# Side-chain swaps at a nanobody interface with PqqD

The starting design was a 120-residue nanobody modelled against coenzyme PQQ synthesis protein D (PqqD) from Streptomycetaceae. It sat with CDR1 and CDR2 mainly against the target's helices and CDR3 alongside a neighboring strand. None of these binders was made or tested; all structures and binding effects are predictions.

Target sequence: MRYRIATDVVWMADDGEVRLYDAGSGEFQTLNSTAAELWLLVSEGRTVDAVVTETVRRYALEDTAQAAVVARDVRDFLDSLAGQGLLLAADAPAPAPAPGPSA

Starting nanobody: QVQLVESGGGMVQPGGSLRLSCAASGFISVFDSMSWVRRAPGKGPEWVSDIYGLGGKTYYADSVKGRFTISRDNAKNTLYLQMNSLKPEDTALYYCVKIGAVSGPGSGSWGQGTQVTVSS

Predicted complex (target, then binder):
Amino acid sequence: MRYRIATDVVWMADDGEVRLYDAGSGEFQTLNSTAAELWLLVSEGRTVDAVVTETVRRYALEDTAQAAVVARDVRDFLDSLAGQGLLLAADAPAPAPAPGPSA
Amino acid sequence: QVQLVESGGGMVQPGGSLRLSCAASGFISVFDSMSWVRRAPGKGPEWVSDIYGLGGKTYYADSVKGRFTISRDNAKNTLYLQMNSLKPEDTALYYCVKIGAVSGPGSGSWGQGTQVTVSS
């Protein structure tokens, strides 16, 4: 699975953080330094699994319990951004809202 | 919905020490930022300290630098504030705040606070 940044989102990296403007909602948000790392990995086109693997490598390489927490929290964070419309599924076959009842 | 419960407040003489704890009874991501904020009698809220998620960068208000140390235990979902060399002006209600990995207007979750009183 892979996410991409929604086309309505303008963003910039600044001082280790990421500043977001969602033109769809009109809202400004800031990703802190650790969340910004995840955003940047997504912006490079990495899969969710690759983002998890890299984050575990950076922060939990020799700690199995910490690695499990990091892996869960990476997936939960990216899913939360997708739920807010900041990330979109890049390779999903059916992002359309109602493939079953209207087709 | 996270519930934050502060503890460790109390009365102490000037020059004394206290350690505040903040236990989360809900989900706290390792990517969330956490803060201590205090409210002295007759004053508005004053930011005290931040700690970021993994990597653990810490920031302090000038009024507490060198005396206070923020830390967190991600495995226990617990935030700490070690307060040394306490002064009467540190008297306040101290709040634990989850800012989260994403911040914007109205994005914080607050505890109910623990009272710290520094007096002779």

Residues are numbered sequentially along each chain, not by an antibody scheme. In CDR1, F31 lay among target T34, L38, T55, D73 and V74 and made a backbone hydrogen bond to target N32. In CDR2, L54 rested against target T34, Y59 and V70. In CDR3, A101 and S103 paired backbone to backbone with target N32 and T30, while V102 between them faced target Q29, L31 and F77.

Each round was built on and compared with the best design so far, called the template. All swaps were in the binder.

## CDR1 and the strand pairing

Round 1 tried F27Y/S29R/G53R, and the variant was predicted to keep about the template's affinity. F27 had leaned on target R72 and D73, while S29 and G53 only grazed target D73 and T34, respectively. The new side chains could not be placed reliably, so it was unclear whether their effects were negligible or cancelled out. The starting design remained the template.

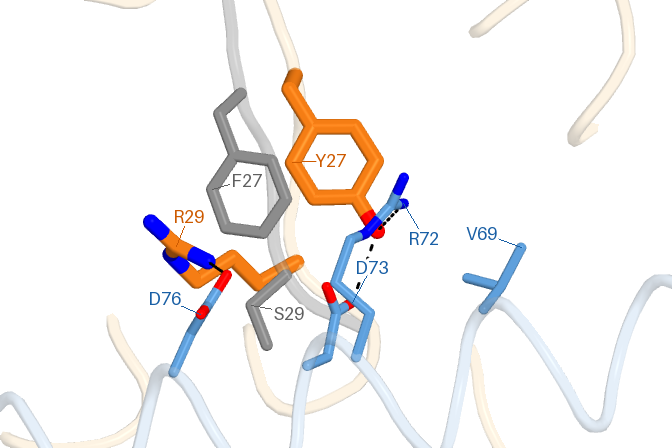
F27Y and S29R near target V69, R72, D73 and D76, with old side chains in gray, new ones in orange and target residues in blue. Only one of the repeated predictions is pictured each time, with dashes for its possible hydrogen bonds; the text counts only contacts that most of the models share.

With V30K in round 2, the binder was expected to hold the target less strongly, and the swap was dropped. Valine had packed against target D73 and made a backbone hydrogen bond to it. A lysine beside an aspartate looks attractive, but no dependable structure supported a salt bridge. The long, flexible chain may have replaced valine's compact packing poorly.

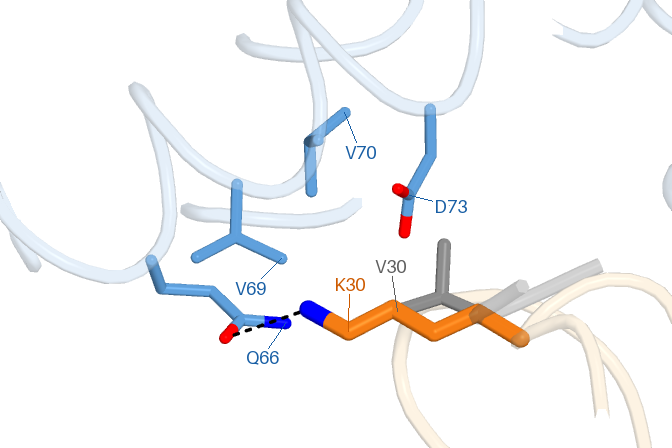
V30K beside target Q66, V69, V70 and D73.

Round 3, S103E, came out on par with the template in predicted binding and was not kept. Serine's hydrogen bond to target T30 used only backbone atoms, which glutamate could also supply. That might explain the tolerance, although the glutamate's position was uncertain.

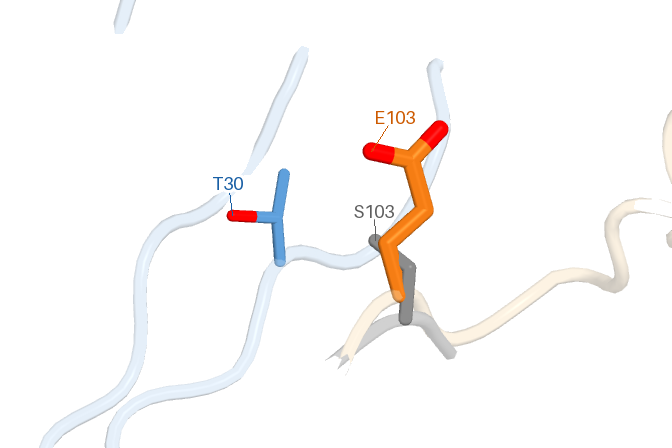
S103E next to target T30.

## The helical face around target L38 and F77

Round 4 brought F31L, and predicted affinity improved greatly. Leucine kept the backbone bond to target N32 and the contact with L38, gave up T34, T55, D73 and V74, and reached F77. Elsewhere, binder F27 came away from target R72 and D73, and binder L54 from target V70. The smaller, branched side chain may have fitted this hydrophobic patch more comfortably in this template, despite touching less of it. The swap was carried forward.

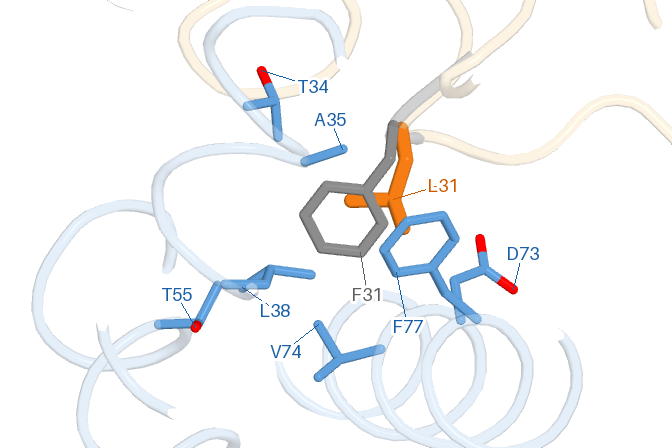
F31L among target T34, L38, T55, D73, V74 and F77.

In round 5, L31H produced far looser modelled binding than the template. Leucine had sat against target L38 and F77, whereas histidine could not be placed with confidence. Its polar ring probably paid a price for leaving water to sit among nonpolar neighbors. Leucine stayed.

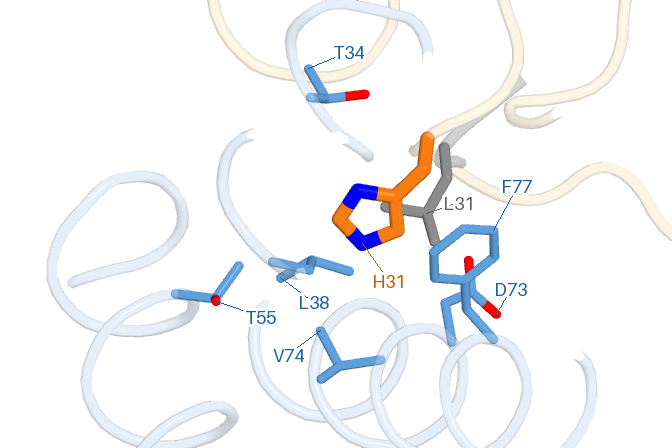
Binder L31H with target T34, L38, V74 and F77.

## The hydrophobic contacts of the three loops

The L54E/V102T variant of round 6 was predicted to lose a great deal of affinity and was discarded. L54 had covered target T34 and Y59, and V102 had met target Q29, L31 and F77. Neither replacement had a trustworthy position. Both put polar atoms where hydrocarbon had been packed, so either or both could have caused the loss.

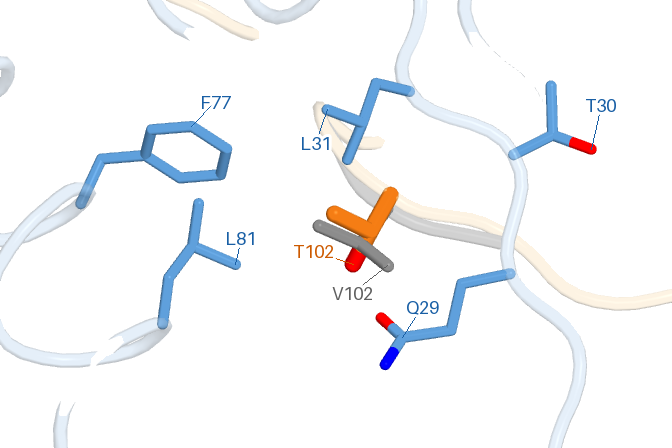
V102T facing target Q29, T30, L31, F77 and L81.

Given V102L in round 7, the binder was expected to bind more strongly, and this became the template. Leucine touched the same target residues as valine: Q29, L31 and F77. With no new partner to explain the gain, the likeliest reading is that its extra carbon and longer reach filled the same space better.

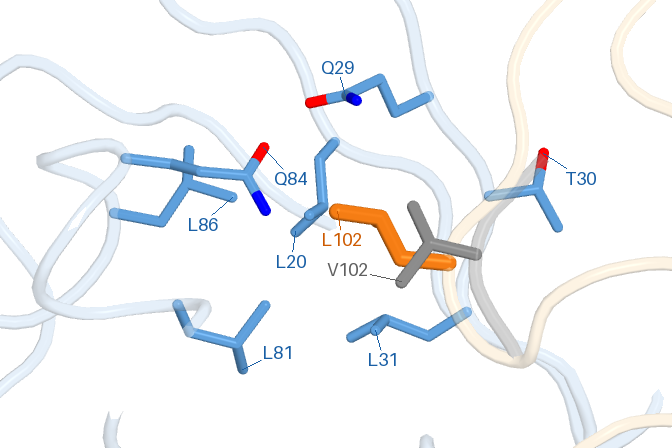
V102L among target L20, Q29, L31, L81, Q84 and L86.

Round 8 paired L54Y/G100L, and the computed binding was far looser than the template's. Tyrosine kept target T34 and Y59 and added T55 and V70, while L100, like the glycine before it, only brushed target N32. The contacts alone did not explain the drop. The ring may have crowded the helices, or CDR3 may have needed glycine's flexibility. Neither swap was kept.

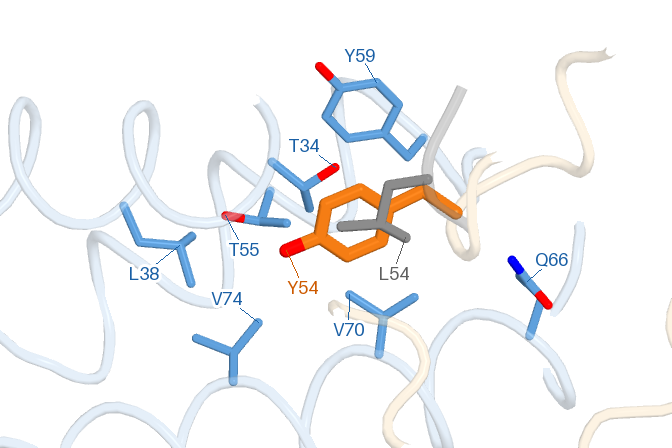
L54Y against target T34, T55, Y59 and V70.

Round 9 tried the reversal L31F, and predicted affinity worsened. Phenylalanine regained target T34, T55 and D73 but lost F77. Binder V30 also left target V70, and binder S33 lost its hydrogen bond to target N32. This agreed with round 4 and suggested that, in these surroundings, the ring fitted at its neighbors' expense. The template kept leucine.

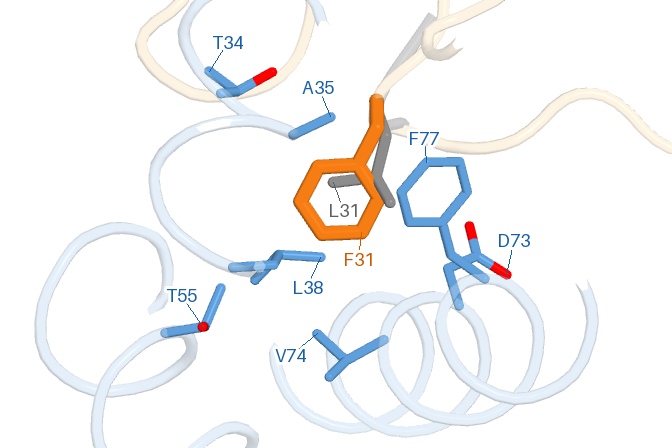
Binder L31F among target T34, L38, T55, D73 and F77.

## The rim near target S33, Y59 and D73

In round 10, the Y52L/G55D/G104S variant was predicted to gain affinity. L52 largely gave up the tyrosine's contact with target S33. D55 hydrogen-bonded to that serine and packed against target Y59, which glycine had hardly reached. S104 replaced a glancing contact with target F28 by a hydrogen bond to target E27, and binder L54 gained a backbone bond to target T34. The added polar contacts plausibly helped, though no single swap could be credited. All three entered the template.

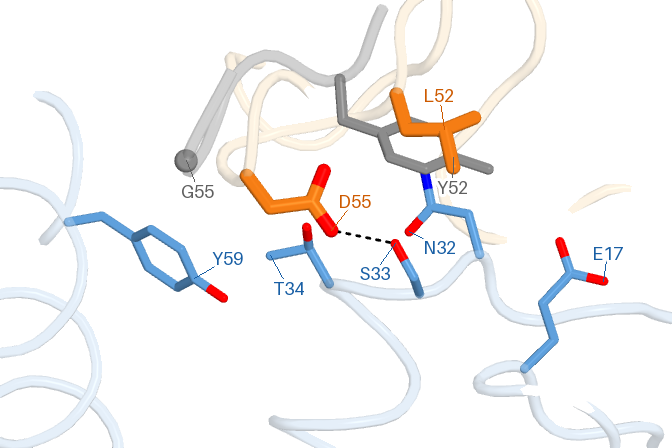
G55D and Y52L near target E17, N32, S33, T34 and Y59.

Carrying V30N/P105V in round 11, the binder was expected to bind less strongly. Asparagine kept the backbone bond to target D73 and traded valine's packing for a further hydrogen bond to it. V105 made no lasting target contact, where proline had skimmed target F28. An exposed hydrogen bond competes with water and may have been a poor trade, or losing proline may have slackened CDR3. The pair was set aside.

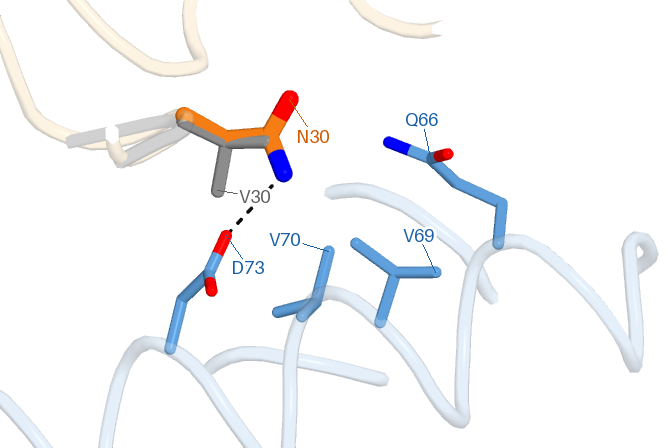
V30N beside target Q66, V69, V70 and D73.

Round 12, L54N, was computed to be far looser than the template and was rejected. Leucine had lain across target T34, Y59 and V70, with a backbone bond to T34. Asparagine had no reliable placement. Because it is close to leucine in size but polar, the result pointed to a need for nonpolar surface here, consistent with round 6.

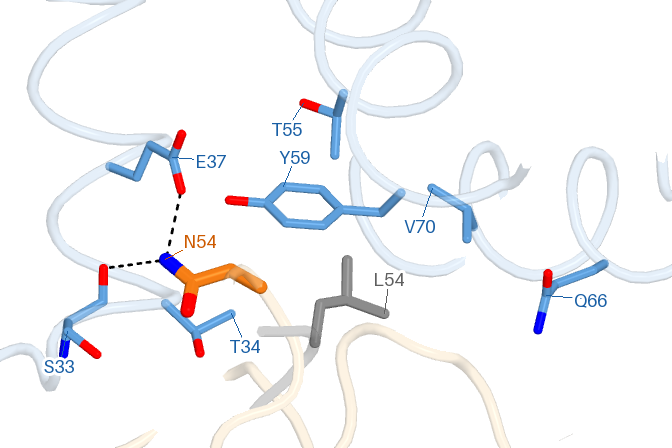
L54N with target S33, T34, Y59 and V70.

## CDR1 and CDR3 around target N32

Round 13 combined L31F/S33A/S104G, and predicted affinity fell, leaving the template unchanged. Phenylalanine again lacked leucine's contact with target F77, touching D73 and V74 instead. The other two swaps removed hydroxyls that had bonded to target N32 and E27. In CDR2, binder L54 lost its backbone bond to target T34, and binder D55 shifted from target S33 and Y59 to T34. The thinner hydrogen-bond network was a plausible cause, but could not be separated from the ring's effect.

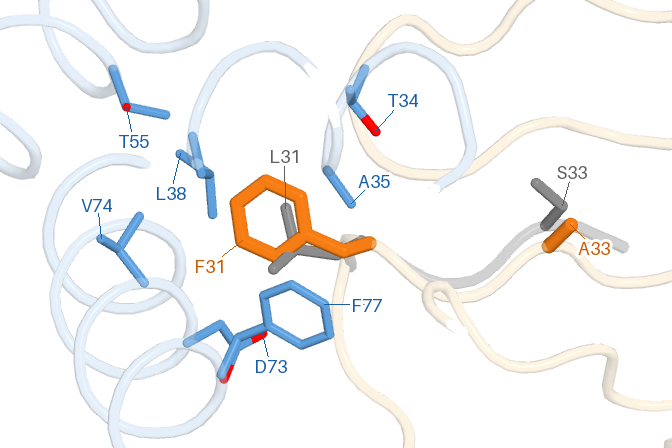
Binder L31F and S33A with target T34, L38, D73, V74 and F77.

In round 14, L102V/P105T gave much weaker modelled binding than the template and was dropped. By then L102 also reached target L81, which the shorter valine missed while keeping Q29, L31 and F77. T105 lost proline's light touch on target F28, and binder L31 came off target T34. The valine result fitted round 7, though replacing proline may have added to the cost.

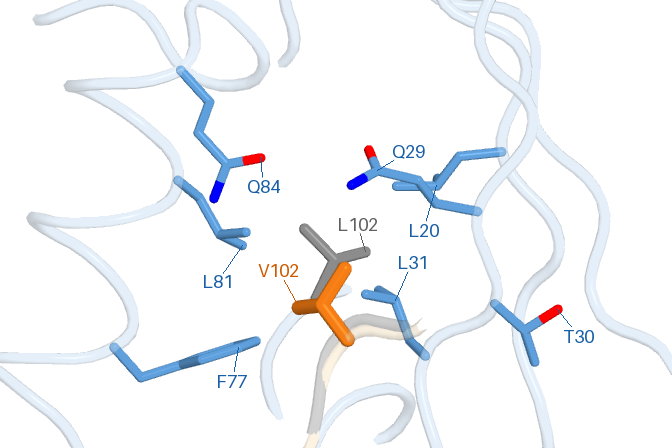
L102V facing target Q29, L31, F77 and L81.

The L102T variant of round 15 was predicted to lose affinity, so leucine stayed. Threonine held target L31 and F77 but not Q29 or L81, probably being too short and polar for the site. In CDR1, S29 picked up target D73, and binder L31 exchanged target T34 for V74. The loss was milder than in round 14, hinting that P105T had mattered there.

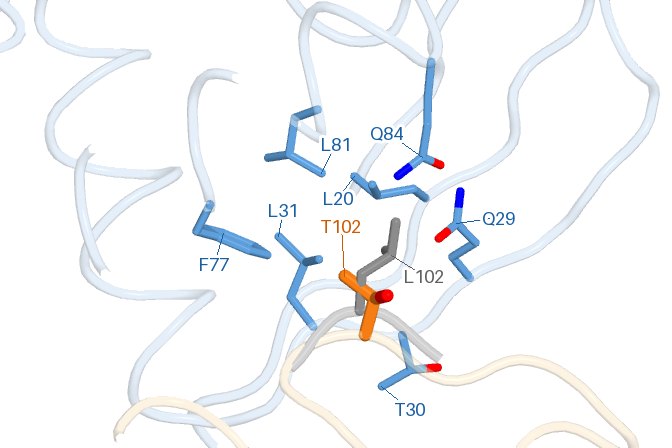
L102T among target L20, Q29, L31, F77 and L81.

With A101L in round 16, the binder was expected to bind far less strongly. Leucine preserved alanine's backbone pairing with target N32 and its contact with F77, and added T34 and A35. However, binder L31 lost its bond to target N32 and its packing against L38 and F77, while CDR1 made new contacts at target V69 and D73. The larger side chain seemed to displace the neighboring loop from the patch they shared. Alanine was retained.

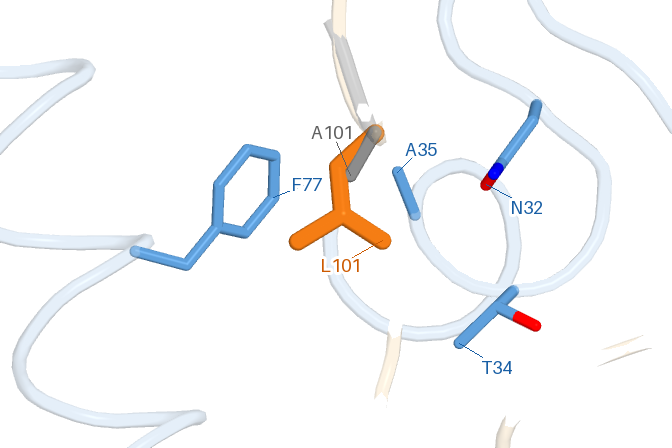
A101L beside target N32, T34, A35 and F77.

Round 17, S103L, came out looser than the template in the prediction and was not adopted. The backbone bond to target T30 survived. Binder L31 even gained target V74, and binder G100 and S104 gained hydrogen bonds to target N32 and Q29. These contacts did not account for the loss, though the leucine side chain itself found nothing on the target to pack against.

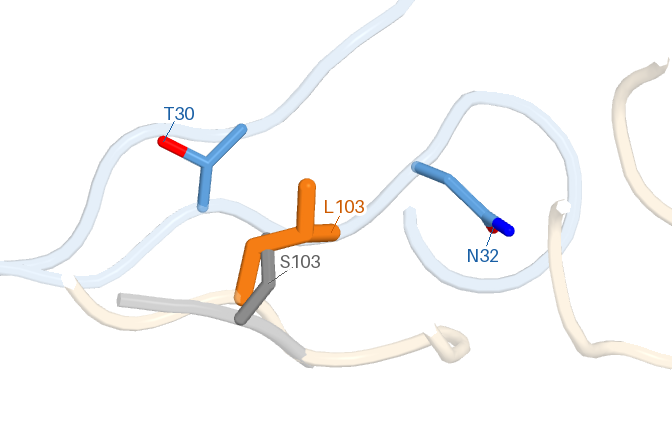
S103L next to target T30 and N32.

## CDR2 and its neighbors around target T34

Round 18 introduced L31F/G53L, and predicted affinity improved, making this the template. Phenylalanine kept the backbone bond to target N32 and the contacts with T34 and L38, trading F77 for T55, D73 and V74. L53 had no consistent target contact, where glycine had grazed target N32 and T34. Binder L52 and D55 settled against target N32 and T34, respectively. Binder S33 lost its bond to target N32, and L54 lost its backbone bond to target T34 and its contact with V70.

Since L31F had fared worse in rounds 9 and 13, context evidently mattered. L53 may have reshaped CDR2 in a way that suited the ring, but G53L was never tried alone.

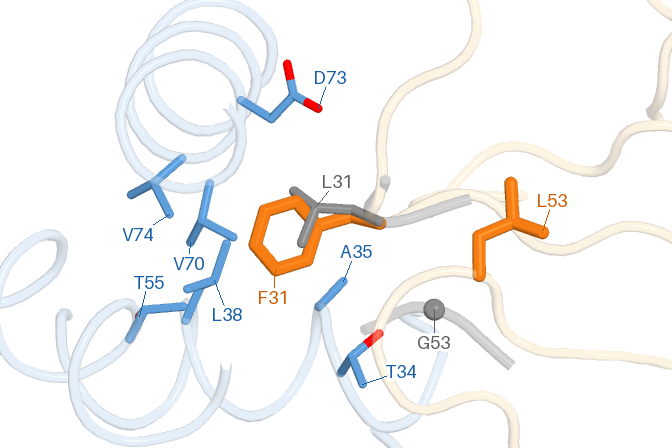
Binder L31F and G53L with target T34, L38, T55, V70, D73 and V74.

In round 19, D55F/S103T produced far looser computed binding than the template and was discarded. Phenylalanine touched target T34 and Y59 just as aspartate had, and threonine kept the backbone pairing with target T30. Binder L52 left target N32, and binder L102 moved from target L81 to L86. Such modest changes did not clearly explain so large a loss. A bulky ring on the rim or a branched residue nudging L102 could have contributed.

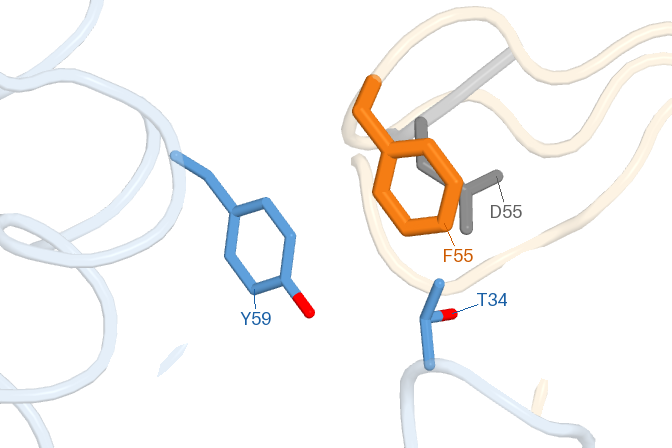
D55F against target T34 and Y59.

## The interface as a whole

The best design overall was the round 18 template, predicted to bind far better than the start and modelled with a confident interface. It carried Y52L/G53L/G55D/V102L/G104S, with position 31 back at its original phenylalanine.

Final nanobody: QVQLVESGGGMVQPGGSLRLSCAASGFISVFDSMSWVRRAPGKGPEWVSDILLLDGKTYYADSVKGRFTISRDNAKNTLYLQMNSLKPEDTALYYCVKIGALSSPGSGSWGQGTQVTVSS

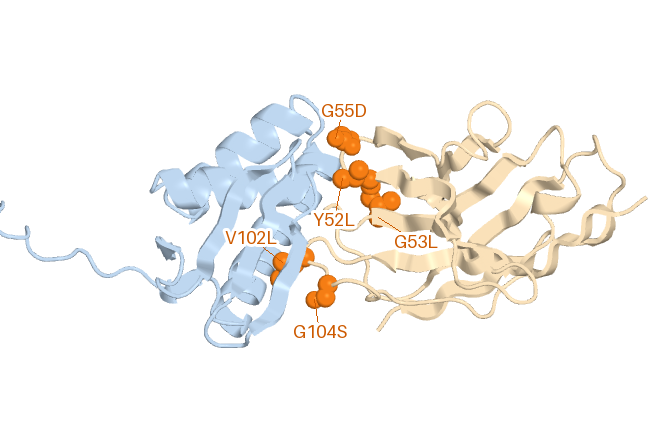
The whole final complex, with the target in pale blue, the binder in pale orange and side chains that differ from the start as orange spheres.

The predictions favored hydrophobic side chains at binder positions 31, 54 and 102. Leucine did best at 102, against target Q29, L31, F77 and L81, and at 54, against target T34 and Y59. At 31, beside target L38, leucine won the direct comparisons, and phenylalanine came out ahead only together with G53L.

Around those anchors, the models favored backbone pairing with target N32 and T30 through a small alanine at 101 and serine at 103, with glutamate also tolerated at 103. They preferred valine at 30 against target D73, and L52, D55 and S104 as a group.

They argued against polar side chains at the three anchors, lysine at 30, and leucine at 101 or 103. Aromatic rings at 54 or 55 and replacements for G100 or P105 also looked best avoided, although those were tried only alongside other swaps.